Mutating a nanobody against a Pseudomonas FixJ family response regulator

The target, a FixJ family two-component response regulator from Pseudomonas, possibly a single domain of it: MSNTAIISIIEDDESVRVALDGLLRANGYHVRTYASALDFLSSTGPGQTTCLISDIKMPGMSGIQMHHELSALGIDIPIIFISGYPGVPPRSRAGATEPVAFFPKPFNCAELIACVESVLKRLA

The starting nanobody, numbered sequentially along its chain: QVQLVESGGGLVQAEGSLRLSCLVSGDIPDKYILGWYRQAPGKQREFVARITNENTIDYADSVRGRFTISKDNSKKTLYLQMGSLQPEDTAVYYCRLLTEKVYWGQGTQVTVSS

The two are predicted to dock like this:
Amino acid sequence: MSNTAIISIIEDDESVRVALDGLLRANGYHVRTYASALDFLSSTGPGQTTCLISDIKMPGMSGIQMHHELSALGIDIPIIFISGYPGVPPRSRAGATEPVAFFPKPFNCAELIACVESVLKRLA
Amino acid sequence: QVQLVESGGGLVQAEGSLRLSCLVSGDIPDKYILGWYRQAPGKQREFVARITNENTIDYADSVRGRFTISKDNSKKTLYLQMGSLQPEDTAVYYCRLLTEKVYWGQGTQVTVSS
């Protein structure tokens, strides 16, 4: 099965970024990785991405702020957040779309892949 | 440390043109997003156009085809060429620099009369 969707991973921790990249590619997805929210936002990534997987807490710009920046541009990409913090996910600001899901770190790989698959099927 | 100063606003008749400039002073990192936003009285500030360090450009639907964003790196200046102006384009126009921090200019007024 050819999968033309691009999954973009925004994660500042290289170990986690490489692990996510490997997981998604092993499941047949096209993947782009970014070490920061600004790297993603300043690239061609927003126009190419079908689904985002992003850490919430990152140096500089958080995943939540990145999501708000995309919404302000009129870019509505489904986003899955991953967090090492076990607390309640931050609330979305007024006018921003709600994230698709929230996963703790360490994340369950099968559940993450199922979530991505669900997102892509809804878009197809 | 980083400052943004807009200029070029003014009063113009419908169907007219204006060119806004935004001078960026201070040190800018290699990765950034420069943009224009606007706010009409009693309305929320809205996105107009942006250009990145990699020259990726996005426009709001309401201005696509009428406005052109550009930058001159040697002059550290962001531009917005506004054509086919309508009364609905009347607003204060703000320059914005997004790096690890957000910087805003003080704005320049554009007024389009019938």
């Amino acid at each position: 099965m050819s999968n033309t969707a691009i999954i973009s991973i925004i994660e500042d921790d290289e170990s986690v970024r490489v692990a996510l990249d490997g997981l998604l590619r092993a499941n047949g997805y096209h993947v782009r990785t970014y070490a920061s929210a600004l790297d993603f936002l300043s690239s061609t990534g927003p126009g190419q991405t079908t689904c985002l997987i992003s850490d919430i807490k990152m140096p500089g710009m958080s995943g939540i702020q990145m999501h708000h920046e995309l919404s302000a541009l009129g870019i509505d990409i489904p986003i899955i957040f991953i967090s090492g913090y076990p607390g309640v996910p931050p609330r979305s600001r007024a006018g921003a779309t709600e994230p698709v899901a929230f996963f703790p770190k360490p994340f369950n790989c099968a559940e993450l892949i199922a979530c991505v698959e669900s997102v892509l099927k809804r878009l197809a | 440390q980083v400052q943004l100063v807009e200029s070029g606003g003014g009063l113009v008749q419908a169907e007219g043109s204006l060119r806004l400039s935004c001078l960026v002073s201070g040190d800018i990192p290699d990765k950034y997003i420069l943009g224009w936003y606007r706010q009409a009285p009693g309305k929320q500030r809205e996105f107009v156009a942006r250009i990145t360090n990699e020259n990726t450009i996005d426009y709001a639907d309401s201005v696509r085809g009428r406005f052109t964003i550009s930058k001159d790196n040697s002059k550290k200046t962001l531009y917005l060429q506004m054509g086919s102006l309508q009364p609905e384009d009347t607003a204060v126009y703000y320059c914005r620099l997004l790096t690890e921090k957000v910087y805003w200019g003080q704005g320049t007024q554009v007024t389009v009369s019938s």

All structures and binding effects described here are predicted by computation, and none has been measured.

1. What happens when the nanobody takes the mutation R50S in CDR2? The change is computed to be strongly unfavorable, and the starting design remains the parent sequence, on which the next design is built. R50 hydrogen bonds to the backbone of target L41 and rests against target L73, whereas with serine the complex cannot be modelled reliably. Serine is probably too short to supply either contact.

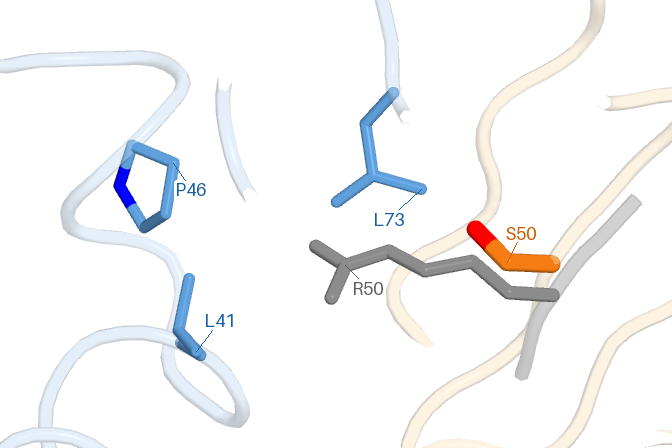
R50S is shown with target L41, P46 and L73, the old side chain in gray, the new one in orange and the target residues in blue. Throughout, dashed lines are the polar contacts of just the one model drawn; the text counts only contacts that most of the models share.

2. How does N53A, also in CDR2, compare with the parent sequence? It is computed to be unfavorable and is dropped. N53 only grazes target S42, and alanine has no stable contact at all. The neighboring nanobody residue T52 also loses its hydrogen bond to the S42 backbone, which suggests that position 53 helps set the shape of the loop.

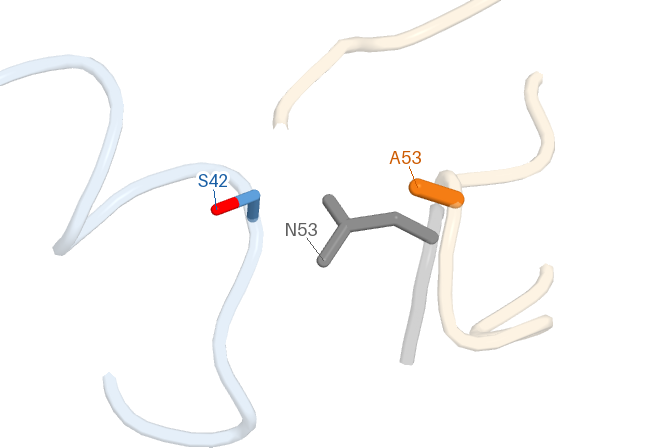
N53A is shown beside target S42.

3. What does a hydrophobic residue do in CDR2, as in R50I? The computed effect is strongly unfavorable, so R50 stays. Where arginine meets the backbone of target L41 and lies against L73, isoleucine yields no dependable binding arrangement. Its side chain is shorter and cannot donate a hydrogen bond. Together with R50S, this suggests that the site needs both reach and a polar tip.

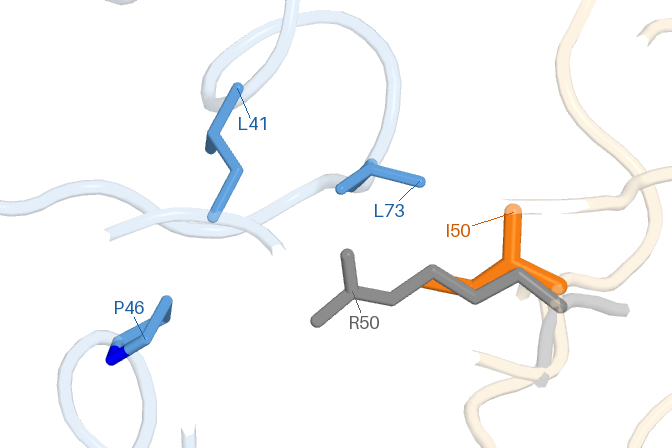
R50I is shown with target L41, P46 and L73.

4. What follows from pairing R96S with L98F in CDR3? The pair is computed to be highly unfavorable, and neither is kept. In the parent sequence, R96 forms a salt bridge with target E69, while L98 sits against target M61 and E69. The new design cannot be placed on the target with confidence. Lost charge, crowding by the aromatic ring, or both could be responsible.

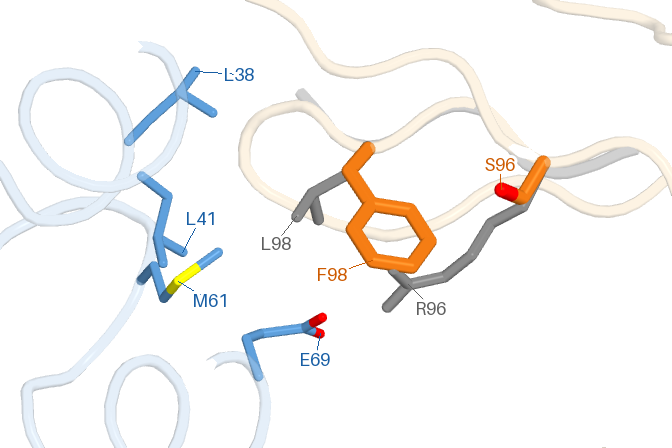
R96S and L98F are overlaid on the parent's pose, with target L38, L41, M61 and E69.

5. How does the nanobody respond to T56V in CDR2? This mutation is computed to be favorable, and the design becomes the parent sequence. T56 only brushes target S43 and T44, whereas valine settles against T44. Valine has nearly the shape of threonine, with a methyl replacing the hydroxyl, so it may be easier to bury here. The gain comes even though nanobody K31 stops packing against target D39.

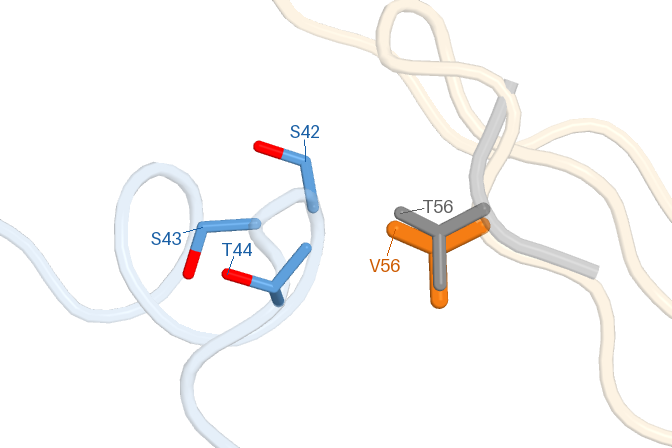
T56V is shown with target S42, S43 and T44.

6. What is the effect of trimming a carbon from CDR1 with I33V? It is computed to be about neutral, and the parent sequence keeps I33. Isoleucine touches target L38, L41 and S42, while valine reaches only S42. Meanwhile nanobody K31 recovers its packing against target D39, which may offset the loss.

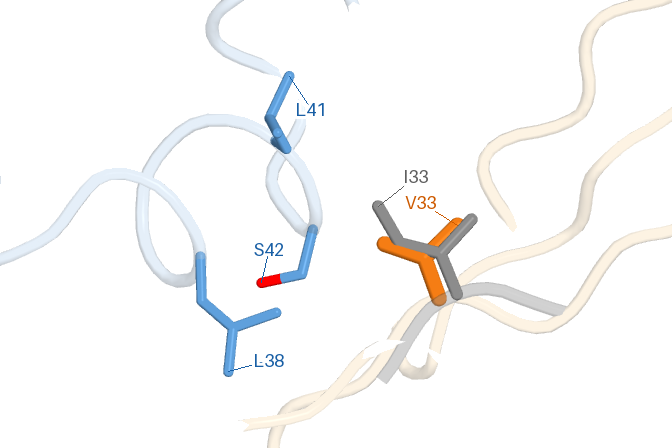
I33V is shown with target L38, L41 and S42.

7. How do N53S in CDR2 and V102A in CDR3 fare together? The computed result is favorable, and both join T56V in the parent sequence. Serine grazes target S42 just as asparagine does, and position 102 has no stable target contact before or after. The gains appear elsewhere: nanobody V56 now also meets target S43, and L98 regains the contact with target E69 seen in the starting design. A small adjustment of the loops is plausible, but neither mutation can be credited alone.

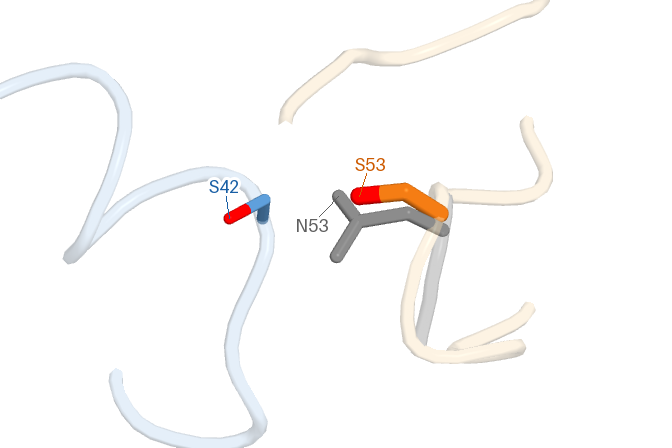
N53S is shown beside target S42.

8. What comes of shortening an acidic side chain in CDR3 with E100D? Predicted binding is essentially unchanged, and E100 is retained. Both residues lie against G60, in a loop of the target. Since the charge and the contact survive, the extra length of glutamate seems to matter little.

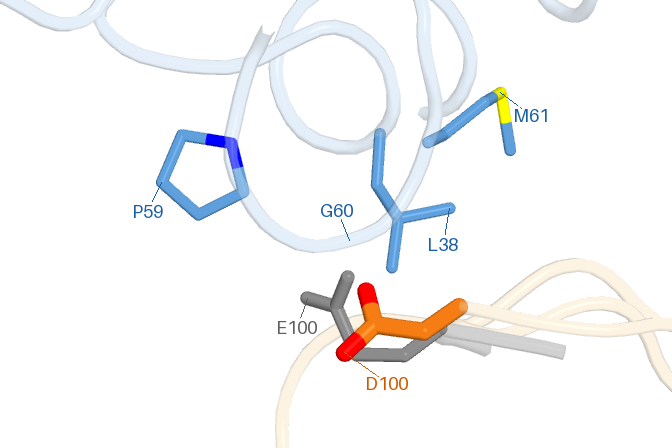
E100D is shown with target L38, P59, G60 and M61.

9. What happens when E54Q removes a charge from CDR2? The mutation is computed to be roughly neutral, so the parent sequence stands. Glutamine is about as long as glutamate and rests against the same target residue, S43. The negative charge therefore appears dispensable for this contact.

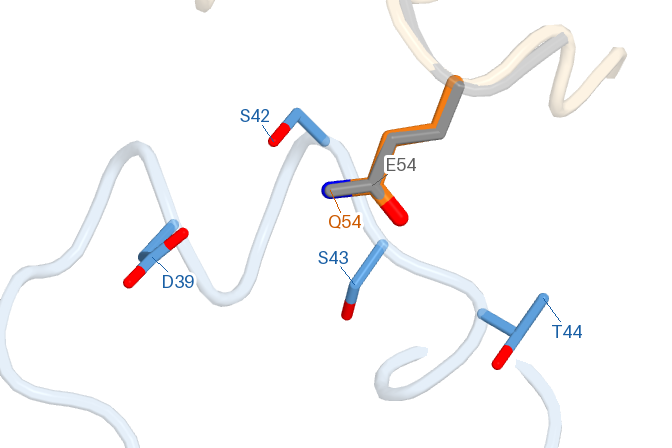
E54Q is shown with target D39, S42, S43 and T44.

10. How does L98T in CDR3 affect the design? It is computed to be unfavorable and is set aside. Leucine fits against target M61 and E69, but threonine only skims those two and L38. Methionine and the carbon stem of glutamate offer a nonpolar surface, which the shorter, more polar threonine probably covers less well.

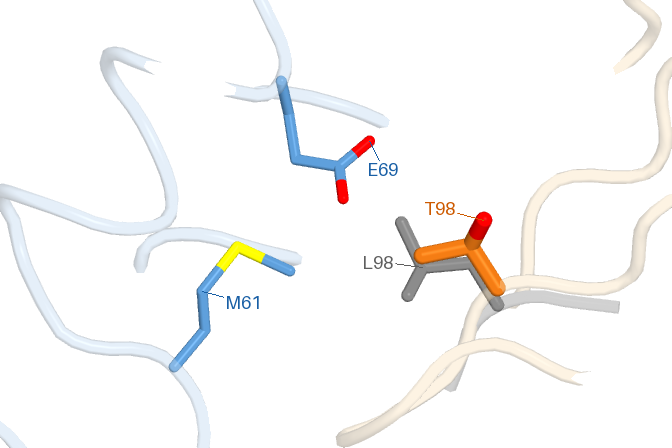
L98T is shown with target M61 and E69.

11. What does R96H do in the same loop? The outcome is computed to be unfavorable, and arginine stays. The salt bridge from R96 to target E69 disappears, and histidine finds no lasting contact in its place. Histidine is shorter and mostly uncharged at neutral pH, so this single mutation supports a need for a long, positive side chain.

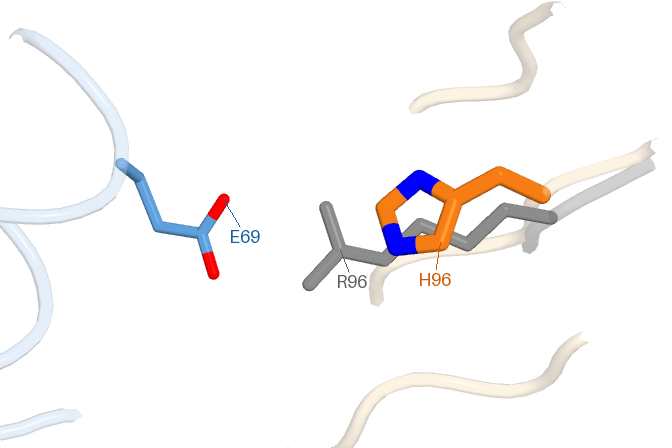
R96H is shown beside target E69.

12. What results from combining T99N and E100F in CDR3? Together they are computed to be unfavorable, and neither is carried forward. Position 99 still lightly touches target L38 and M61, and position 100 still lies against target G60. The contacts do not explain the decline, and the effects of the two mutations cannot be separated.

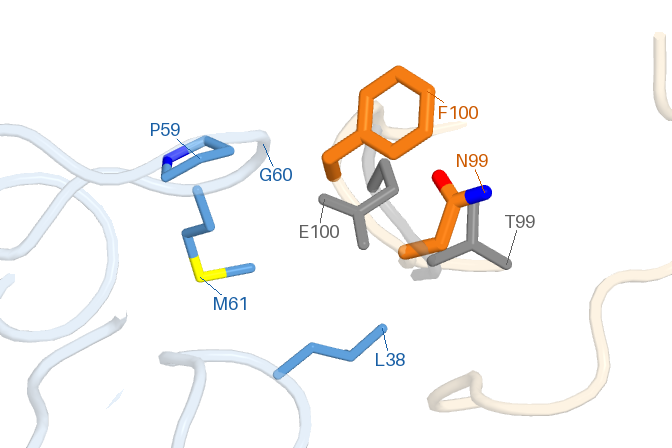
T99N and E100F are shown with target L38, P59, G60 and M61.

13. How does the CDR3 mutation L98D compare with the parent sequence? It is computed to be strongly unfavorable and is discarded. Leucine's contacts with target M61 and E69 give way to a complex too uncertain to interpret. Aspartate would remove nonpolar surface and bring a negative charge close to E69, which may be why it costs more than threonine.

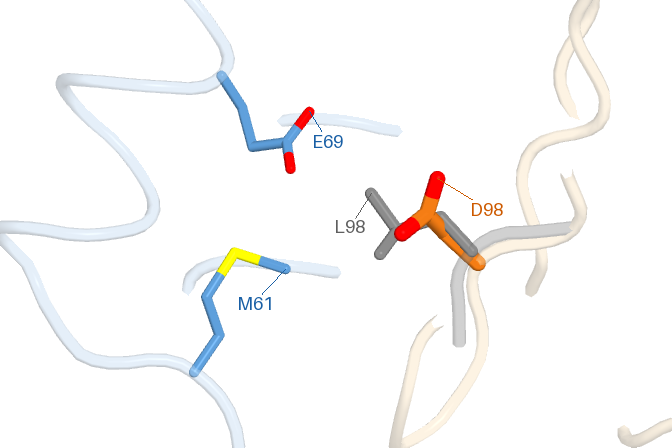
L98D is overlaid on the parent's pose, with target M61 and E69.

14. What is the consequence of E54T in CDR2? The computed effect is unfavorable, so E54 remains. Glutamate rests against target S43, while threonine instead hydrogen bonds to the backbone of target S42. Because glutamine is tolerated here, the reach of a longer side chain toward S43 may be worth more than the new hydrogen bond.

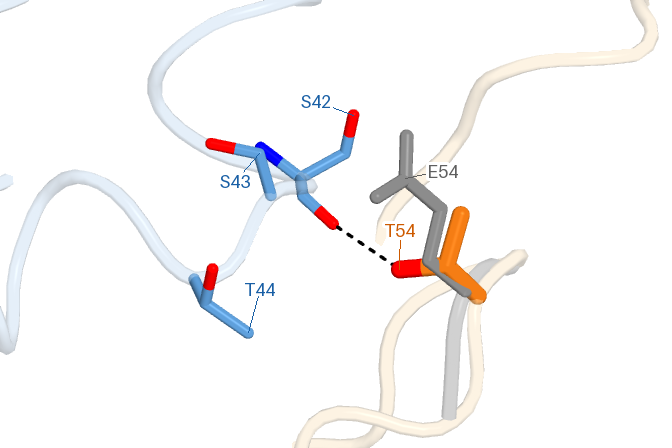
E54T is shown with target S42, S43 and T44.

15. What happens when K31W puts an aromatic residue in CDR1? This is computed to be very unfavorable, and lysine is kept. K31 lies along target L38 in the parent sequence, but the tryptophan design has no trustworthy placement. A large, rigid ring system may not fit against this helix as a flexible lysine does, and losing a positive charge near target D39 could also contribute.

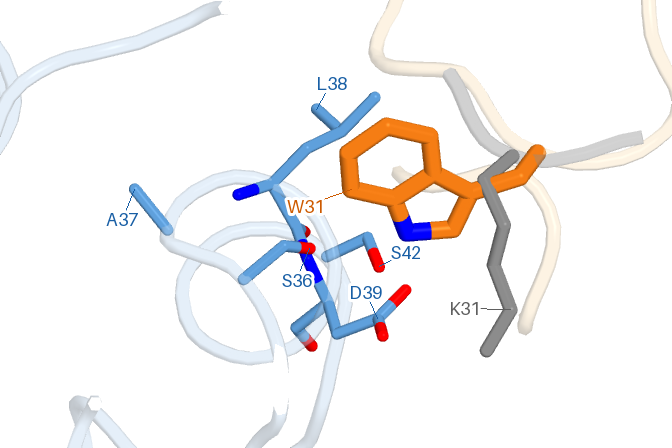
K31W is overlaid on the parent's pose, with target S36, A37, L38, D39 and S42.

16. How do I33V in CDR1 and L98K in CDR3 behave together? The combination is computed to be unfavorable and is not adopted. Of target L38, L41 and S42, position 33 now touches only L41, while position 98 keeps target M61 but loses E69. Despite its charge, lysine forms no salt bridge with E69. L98K is the likelier cause, since I33V alone is about neutral, although that comparison uses an earlier parent sequence.

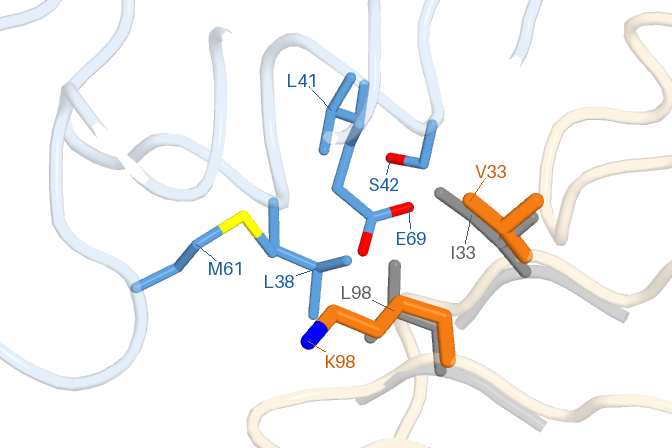
I33V and L98K are shown with target L38, L41, S42, M61 and E69.

17. What does adding a negative charge to CDR2 with N55D do? It is computed to make little difference, and the parent sequence is unchanged. Neither asparagine nor aspartate holds a steady contact with the target. The two are similar in size, and the new charge probably lies too far from the surface to matter.

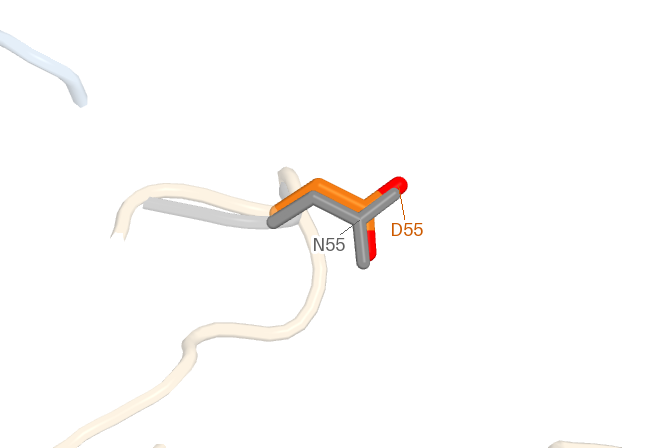
N55D is shown alone, with no target residue near enough to draw.

18. What is the effect of two tyrosines in CDR3, R96Y and T99Y? They are computed to be strongly unfavorable and are not kept. In the parent sequence, R96 pairs with target E69 and T99 brushes target L38 and M61, but with the tyrosines no reliable complex emerges. Loss of the salt bridge would fit the other results at position 96, though added bulk at either site may share the blame.

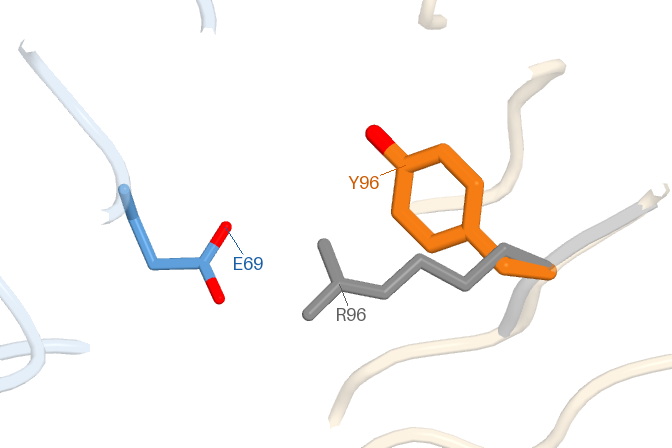
R96Y is overlaid on the parent's pose, with target E69.

The best design overall carries T56V, N53S and V102A: QVQLVESGGGLVQAEGSLRLSCLVSGDIPDKYILGWYRQAPGKQREFVARITSENVIDYADSVRGRFTISKDNSKKTLYLQMGSLQPEDTAVYYCRLLTEKAYWGQGTQVTVSS

Relative to the starting nanobody, these mutations together are computed to be strongly favorable, and the interface is modelled with confidence.

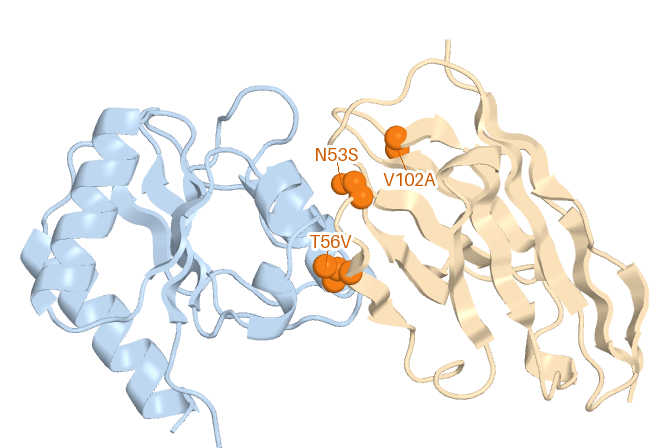
The whole final complex is shown with the target in pale blue, the nanobody in pale orange and the side chains that differ from the start as orange spheres.

Against this target, the predictions favor a nanobody built around two arginines and a leucine. R50 reaches the backbone of target L41 and lies against L73, R96 pairs with target E69, and L98 covers target M61 and E69. Supporting them, K31 offers a flexible side chain to target L38, and I33 spans target L38, L41 and S42, with valine tolerated as a single change. F47 against target L73 and T52 bonded to the backbone of target S42 also belong to the modelled interface, although neither is tested by mutation.

Around that core, the predictions favor a small hydrophobic residue at nanobody position 56, facing target S43 and T44, and a long polar one, glutamate or glutamine, at 54. Serine at 53 and alanine at 102 are favored as a pair. Either acidic residue serves at 100, and asparagine or aspartate at 55. The predictions argue against replacing either arginine, putting a polar or charged residue at 98, or using tryptophan at 31, alanine at 53, threonine at 54, or T99N together with E100F.